# Reading mutations in a nanobody against pipB2

The starting design is a nanobody (VHH) set against the N-terminal region of its target, secreted effector protein pipB2 from Isosphaeraceae (possibly a single domain of it).

Target sequence: MTDKKPSPPGQRVDWRGADLRGVSLAGVSLENADLRAADLSNANLSSINLRYADLRGATLNGANLQNANLYGAKMQGVEAFQADLRGANLQMANLGGAYLEGAMMPAPAAKLGLKSPDPLETAQRKAKEALAEKGKPKGLEFGG

Starting nanobody: EVQLVESGGGLVQAGGSLRLSCVASGISRLSDAMAWYRQPPGNERDWVATILNGKTLYADSVKGRFTVSRDNAKNTLYLQMNSLEPEDTATYYCWDMLREIWGQGTLVTVSS

The predicted pose of the binder on its target:
């Protein structure tokens, strides 16, 4: 992404529920995008600009988010099993209720201002997930 | 210098069709992530369509009526617009999602 500033990009894309599995969006600008319930499993999202994007209920399992800019993103209820978030900017992001088992995180959550689980919360979430029998729909959604 | 130049706009009656072109110069090929936006008179820019490598995405308001495509040999992005409605009246812009470059825009006016 260049520092050369264009006119404001205008309105966000609306990719709600989109099937984006395995796509490459590396370096792409998706500031303010509406990605609610989108399936981004195994996508290459390295260095993507997702500032203020709405990712609530999206699936990011196995996605490469290295160095992604997620500042201010709404990420409640995302599934991000084994996602790679190293180097990502998660400042002001909301990860409430996110499923992060196996994810590689950019820094300790407390330093980033997240309400993410400490190790005990992570263990409790894993135990709860293991007790959740089949029956949960893939791509869980959490209300507003 | 990299430039995007749109063309193909004009006046068309409701129900009609237009094809817009966006020609890129100053680069050897189009970015793999290109988009069309439109700005209705007096309003903000709205996303219309995106073409990625192997995938296209459309705003709900244009699904089934608009088709985005590309010709990499000509460094040209296209927007085929069918079944046009007065609400489609806008200046249409191409946008390079990687280079973050806008074109100058082409005006489409759909009369009722």
């Amino acid at each position: 992404m260049t520092d050369k500033k264009p006119s404001p990009p205008g309105q966000r894309v609306d990719w709600r529920g989109a099937d984006l599995r395995g796509v490459s969006l590396a370096g792409v600008s998706l500031e303010n995008a509406d990605l609610r319930a989108a399936d981004l499993s195994n996508a290459n999202l390295s260095s993507i600009n997702l500032r203020y994007a709405d990712l609530r209920g999206a699936t990011l399992n196995g996605a490469n988010l290295q160095n992604a800019n997620l500042y201010g993103a709404k990420m409640q209820g995302v599934e991000a099993f084994q996602a790679d978030l190293r180097g990502a900017n998660l400042q002001m992001a909301n990860l409430g209720g996110a499923y992060l088992e196996g994810a590689m995180m950019p820094a300790p959550a407390a330093k980033l201002g997240l309400k993410s689980p400490d190790p005990l919360e992570t263990a409790q979430r894993k135990a709860k997930e293991a007790l959740a029998e089949k029956g949960k729909p893939k791509g869980l959604e959490f209300g507003g | 210098e990299v430039q995007l130049v749109e063309s193909g706009g004009g006046l068309v009656q409701a129900g009609g069709s237009l094809r817009l072109s966006c020609v890129a110069s100053g680069i050897s090929r189009l970015s793999d992530a290109m988009a069309w936006y439109r700005q209705p008179p007096g309003n903000e820019r709205d996303w219309v369509a995106t073409i990625l490598n192997g995938k296209t995405l459309y705003a709900d308001s244009v699904k089934g009526r608009f088709t985005v495509s590309r010709d990499n040999a000509k460094n040209t992005l296209y927007l085929q617009m069918n079944s046009l409605e007065p609400e489609d009246t806008a200046t249409y812009y191409c946008w390079d999602m990687l280079r973050e470059i806008w074109g100058q825009g082409t005006l489409v006016t759909v009369s009722s």

Residues are numbered sequentially along each chain, without an antibody numbering scheme. The nanobody's W47, T50, L57 and M97 gather around target W15, while its A33, M97 and L98 touch target V28. In CDR2, L52 rests on target L25, and K55 hydrogen-bonds to the backbone of target D19. In CDR3, the M97 backbone and E100 hydrogen-bond to target S29.

However plausible they look, all structures and binding effects here are computed, not measured.

## 1. M97S and E100D

Problem: What happens when M97S and E100D shorten two CDR3 side chains?

Solution: The mutant is far inferior by the score, and cannot be placed reliably on the target. Serine probably cannot replace methionine's nonpolar contact with target W15, V28 and L30, and aspartate may fall short of target S29. Either could be responsible.

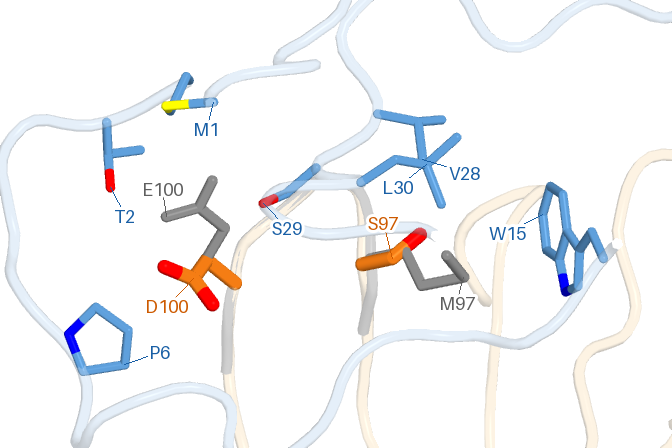
M97S and E100D near target W15, V28, S29 and L30, with old side chains gray, new ones orange and target residues blue. In every panel, a dashed line is a polar contact in that particular model; the discussion ignores those that don't recur across predictions.

## 2. T50S, L52H and L57M

Problem: How does CDR2 respond to T50S, L52H and L57M?

Solution: Predicted affinity falls sharply, and the binding position becomes uncertain. T50 and L57 both touch target W15 in the starting design. Removing a methyl from one and making the other more flexible may loosen that fit, while histidine brings polarity toward target L25.

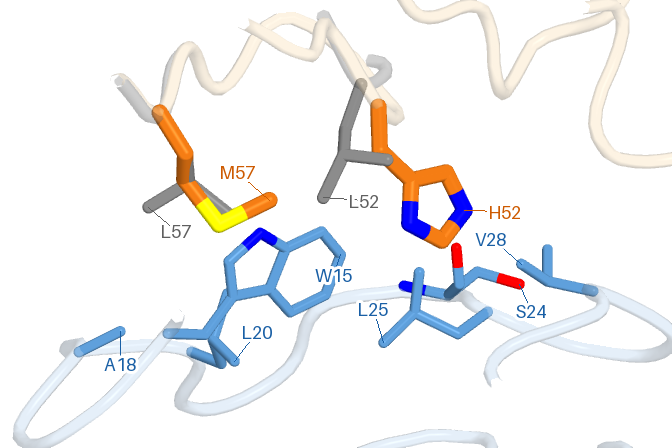
L52H and L57M with target W15, L20 and L25.

## 3. L98F and R99S

Problem: What do L98F and R99S do in CDR3?

Solution: They are computed to be strongly unfavorable, leaving no dependable pose. Phenylalanine replaces a leucine lying against target G27 and V28. R99 has no lasting target contact but might support the loop's shape, so the ring cannot be singled out.

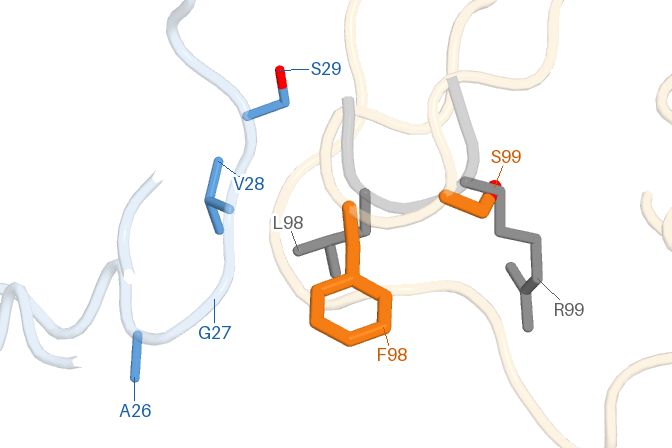
L98F and R99S beside target G27, V28 and S29.

## 4. L52Y and L57M

Problem: How does CDR2 fare with L52Y and L57M?

Solution: This mutant underperforms in silico. Y52 keeps target L25 and adds W15, L20 and V23, while M57 keeps target W15 and adds A18. However, the pose shifts and framework W102 leaves target P9. Wider local contact need not mean a better overall fit.

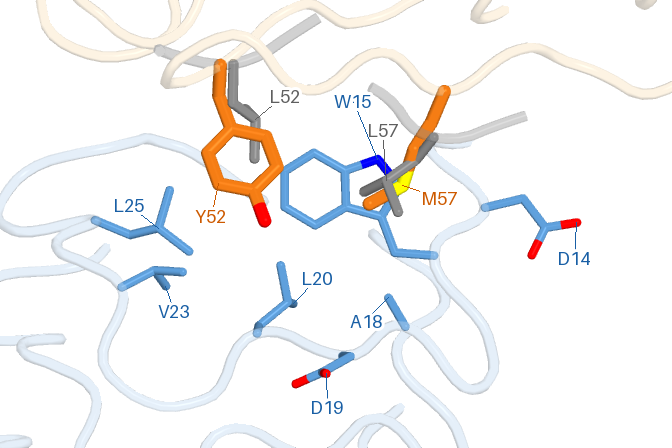
L52Y and L57M among target W15, A18, L20, V23 and L25.

## 5. T50D, W95Y and L98G

Problem: What follows from T50D in CDR2 with W95Y and L98G in CDR3?

Solution: The mutant is much inferior by the score, with its placement unresolved. Aspartate puts a charge where threonine meets target W15, and glycine removes the side chain touching target G27 and V28. Both are plausible costs. W95 makes no consistent target contact, so its part is unclear.

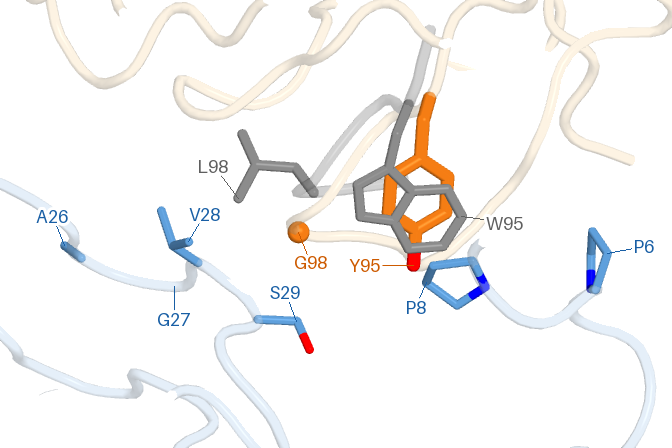
L98G and W95Y with target P8, G27, V28 and S29.

## 6. T50N, L52I and L57W

Problem: What is the effect of T50N, L52I and L57W in CDR2?

Solution: Predicted affinity drops steeply, and no trustworthy pose emerges. Tryptophan may crowd target W15, and isoleucine's branch near the backbone may fit target L25 poorly. Asparagine also changes a contact with target W15, so the cause stays open.

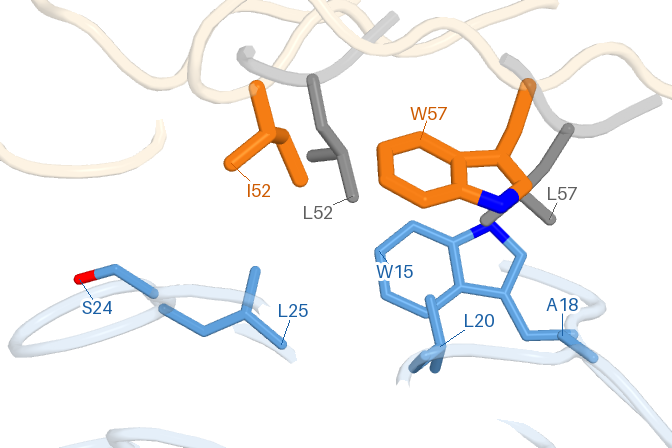
L57W and L52I near target W15, L20 and L25.

## 7. A33V and L57F

Problem: What comes of A33V in CDR1 with L57F in CDR2?

Solution: The mutant outperforms the starting design in silico. V33 keeps the contact with target V28, while F57 keeps target W15 and also reaches L20. Slightly larger nonpolar groups plausibly fill this hydrophobic surface better, though neither mutation is tested alone.

The pose shifts as well. Framework W102 leaves target P9, while D46 and the W47 backbone gain hydrogen bonds to the backbone of target Q11. Both mutations carry forward in the best design so far.

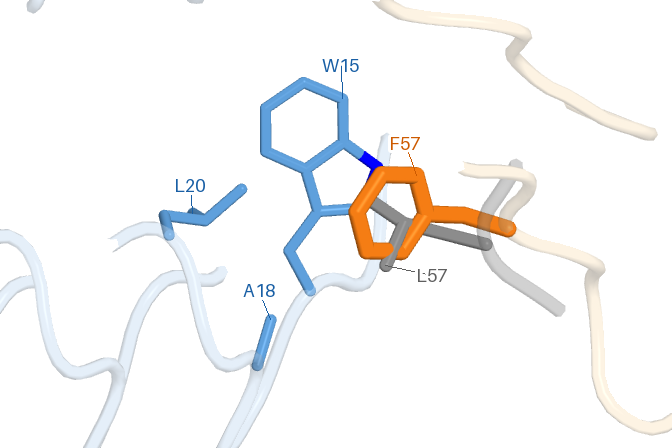
L57F beside target W15, A18 and L20.

## 8. R29H, T50N and L98Y

Problem: How do R29H, T50N and L98Y, one in each CDR, compare with the best design so far?

Solution: The combination is computed to be unfavorable. N50 keeps threonine's contact with target W15 and adds a hydrogen bond to it. Y98 touches target G27 but gives up V28. Nanobody position 29 has no persistent target contact before or after, and the contacts do not settle the cause.

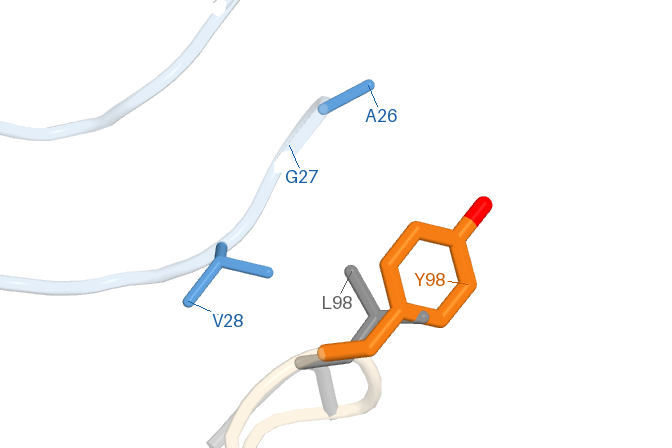
L98Y next to target A26, G27 and V28.

## 9. A59Q and M97I

Problem: What results from A59Q in CDR2 and M97I in CDR3?

Solution: The mutant underperforms badly in silico and has no reliable placement. In the best design so far, A59 sits against target Q11, where glutamine may lack room. Isoleucine could also disturb methionine's fit against target V28 and L30, or its backbone bond to S29.

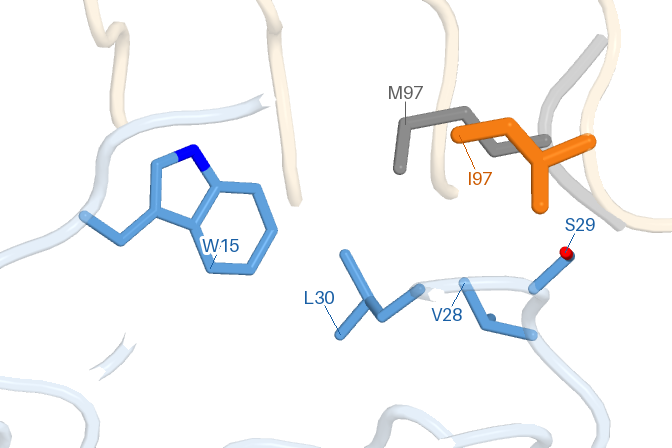
M97I with target W15, V28, S29 and L30.

## 10. T50V, A59Y and E100T

Problem: How does the design take T50V, A59Y and E100T?

Solution: Predicted affinity falls a long way, and the pose is left in doubt. Valine removes a hydroxyl beside target W15, and threonine shortens the side chain touching target S29. As in mutant 9, enlarging A59 may crowd target Q11.

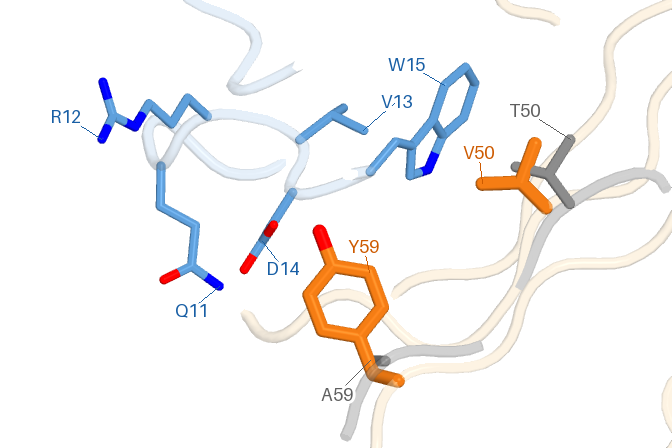
T50V and A59Y along target Q11 to W15.

## 11. L52Y and E100S

Problem: What happens when L52Y is paired with E100S?

Solution: By the score, the mutant is far inferior, and its docking is uncertain. Tyrosine replaces the leucine against target L25, while serine may not reach target S29. Mutant 4 holds a pose with Y52, suggesting that E100S or the changed surroundings contribute here.

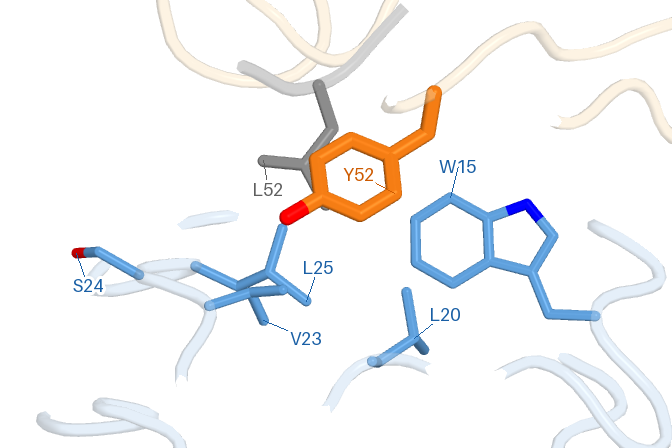
L52Y near target W15, L20, V23 and L25.

## 12. V33I and T50K

Problem: What do the longer side chains of V33I and T50K bring?

Solution: The pair is computed to be highly unfavorable, and the complex cannot be modelled with confidence. Isoleucine adds bulk toward target V28. Lysine puts a long, charged chain by target W15, where burying it could be costly.

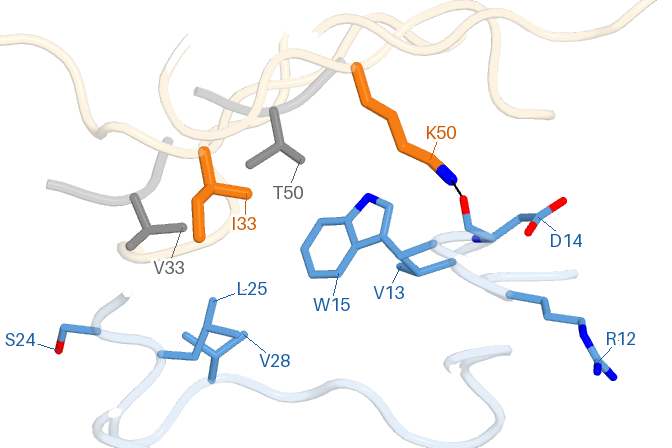
V33I and T50K with target W15, L25 and V28.

## 13. T50N, M97P and L98Y

Problem: How do T50N and L98Y behave alongside M97P?

Solution: Predicted affinity rises. As in mutant 8, N50 adds a hydrogen bond to target W15, and Y98 keeps target G27 while losing V28. P97 gives up target L30 but retains V28 and the backbone bond to S29.

Proline may stiffen CDR3 in a useful shape. Yet this mutant differs from mutant 8 both by having P97 and by keeping R29, so proline cannot take sole credit. All three mutations carry forward in the best design so far.

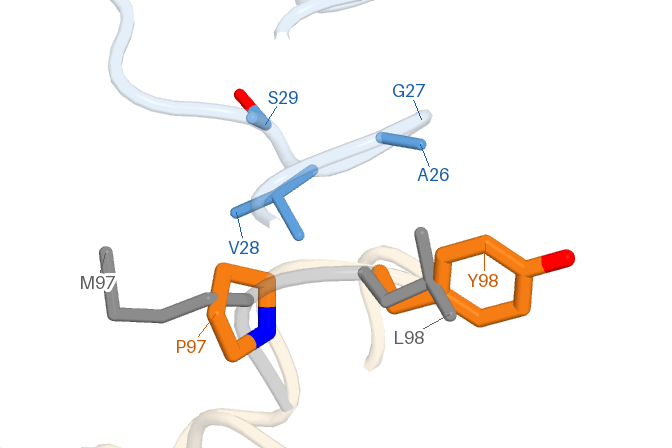
M97P and L98Y beside target G27, V28 and S29.

## 14. F57M, Y98W and E100N

Problem: What is the outcome of F57M, Y98W and E100N?

Solution: The mutant heavily underperforms the best design so far in silico, without a convincing pose. Methionine removes the ring touching target W15 and L20, tryptophan adds bulk at target G27, and asparagine offers less reach toward target S29. Any of these might matter.

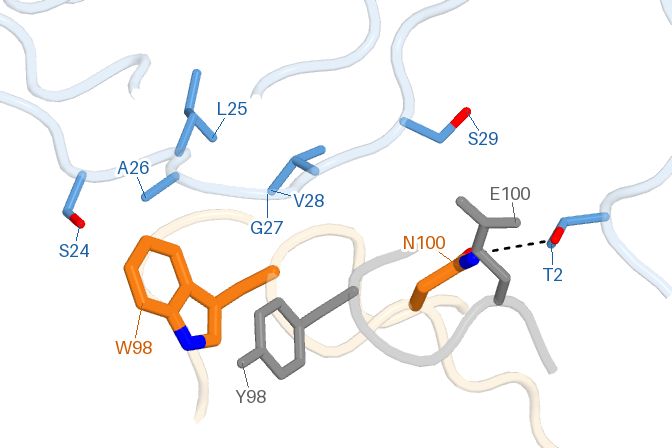
Y98W and E100N near target A26, G27, V28 and S29.

## 15. L52P and Y98L

Problem: How do L52P and Y98L affect the design?

Solution: The mutant is greatly inferior by the score, and its position on the target is unclear. Y98L restores a leucine that earlier designs accommodate, though never beside P97. Suspicion leans toward L52P, which could distort CDR2 and withdraw the side chain covering target V23 and L25.

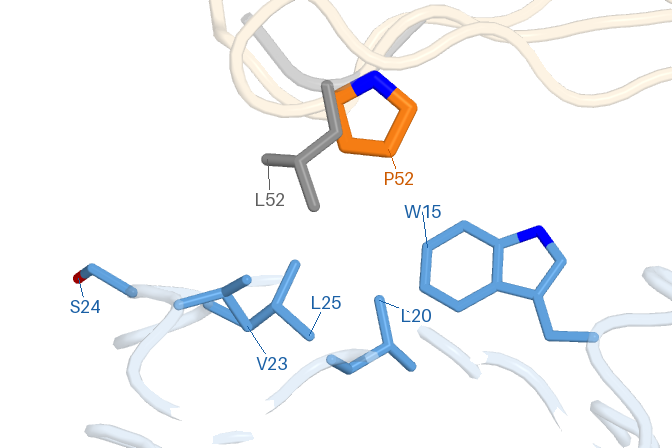
L52P with target V23, S24 and L25.

## What this target wants

The best design overall is mutant 13, carrying A33V, T50N, L57F, M97P and L98Y. It is far superior to the starting design by the score, and its interface is predicted with confidence.

Final nanobody: EVQLVESGGGLVQAGGSLRLSCVASGISRLSDVMAWYRQPPGNERDWVANILNGKTFYADSVKGRFTVSRDNAKNTLYLQMNSLEPEDTATYYCWDPYREIWGQGTLVTVSS

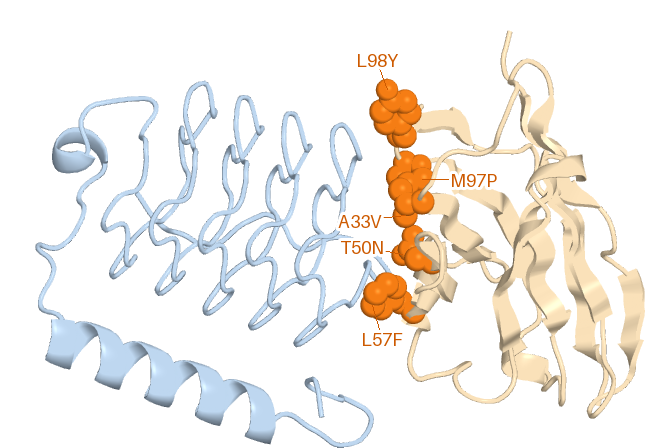
The whole final complex, with the target pale blue, the nanobody pale orange and side chains that differ from the start as orange spheres.

The predictions favor nonpolar cover over the target's loops: nanobody W47 and F57 around target W15, L52 on target V23 and L25, and compact V33 and P97 against target V28. N50 supplies a neutral hydrogen-bonding partner for target W15 and Y98 a ring at target G27, but these two are favored only in the design with P97 and R29.

Hydrogen bonds to the target's backbone appear to locate the nanobody, linking its D46 and W47 to Q11, its K55 to D19 and its P97 to S29. Nanobody D60 remains near the like-charged target D14, a possible repulsion left untested.

The predictions disfavor mutants that put a charge at nanobody position 50, enlarge A59, replace L52 or shorten E100. Each of these changes comes with other mutations, so they are cautions about combinations rather than verdicts on single residues.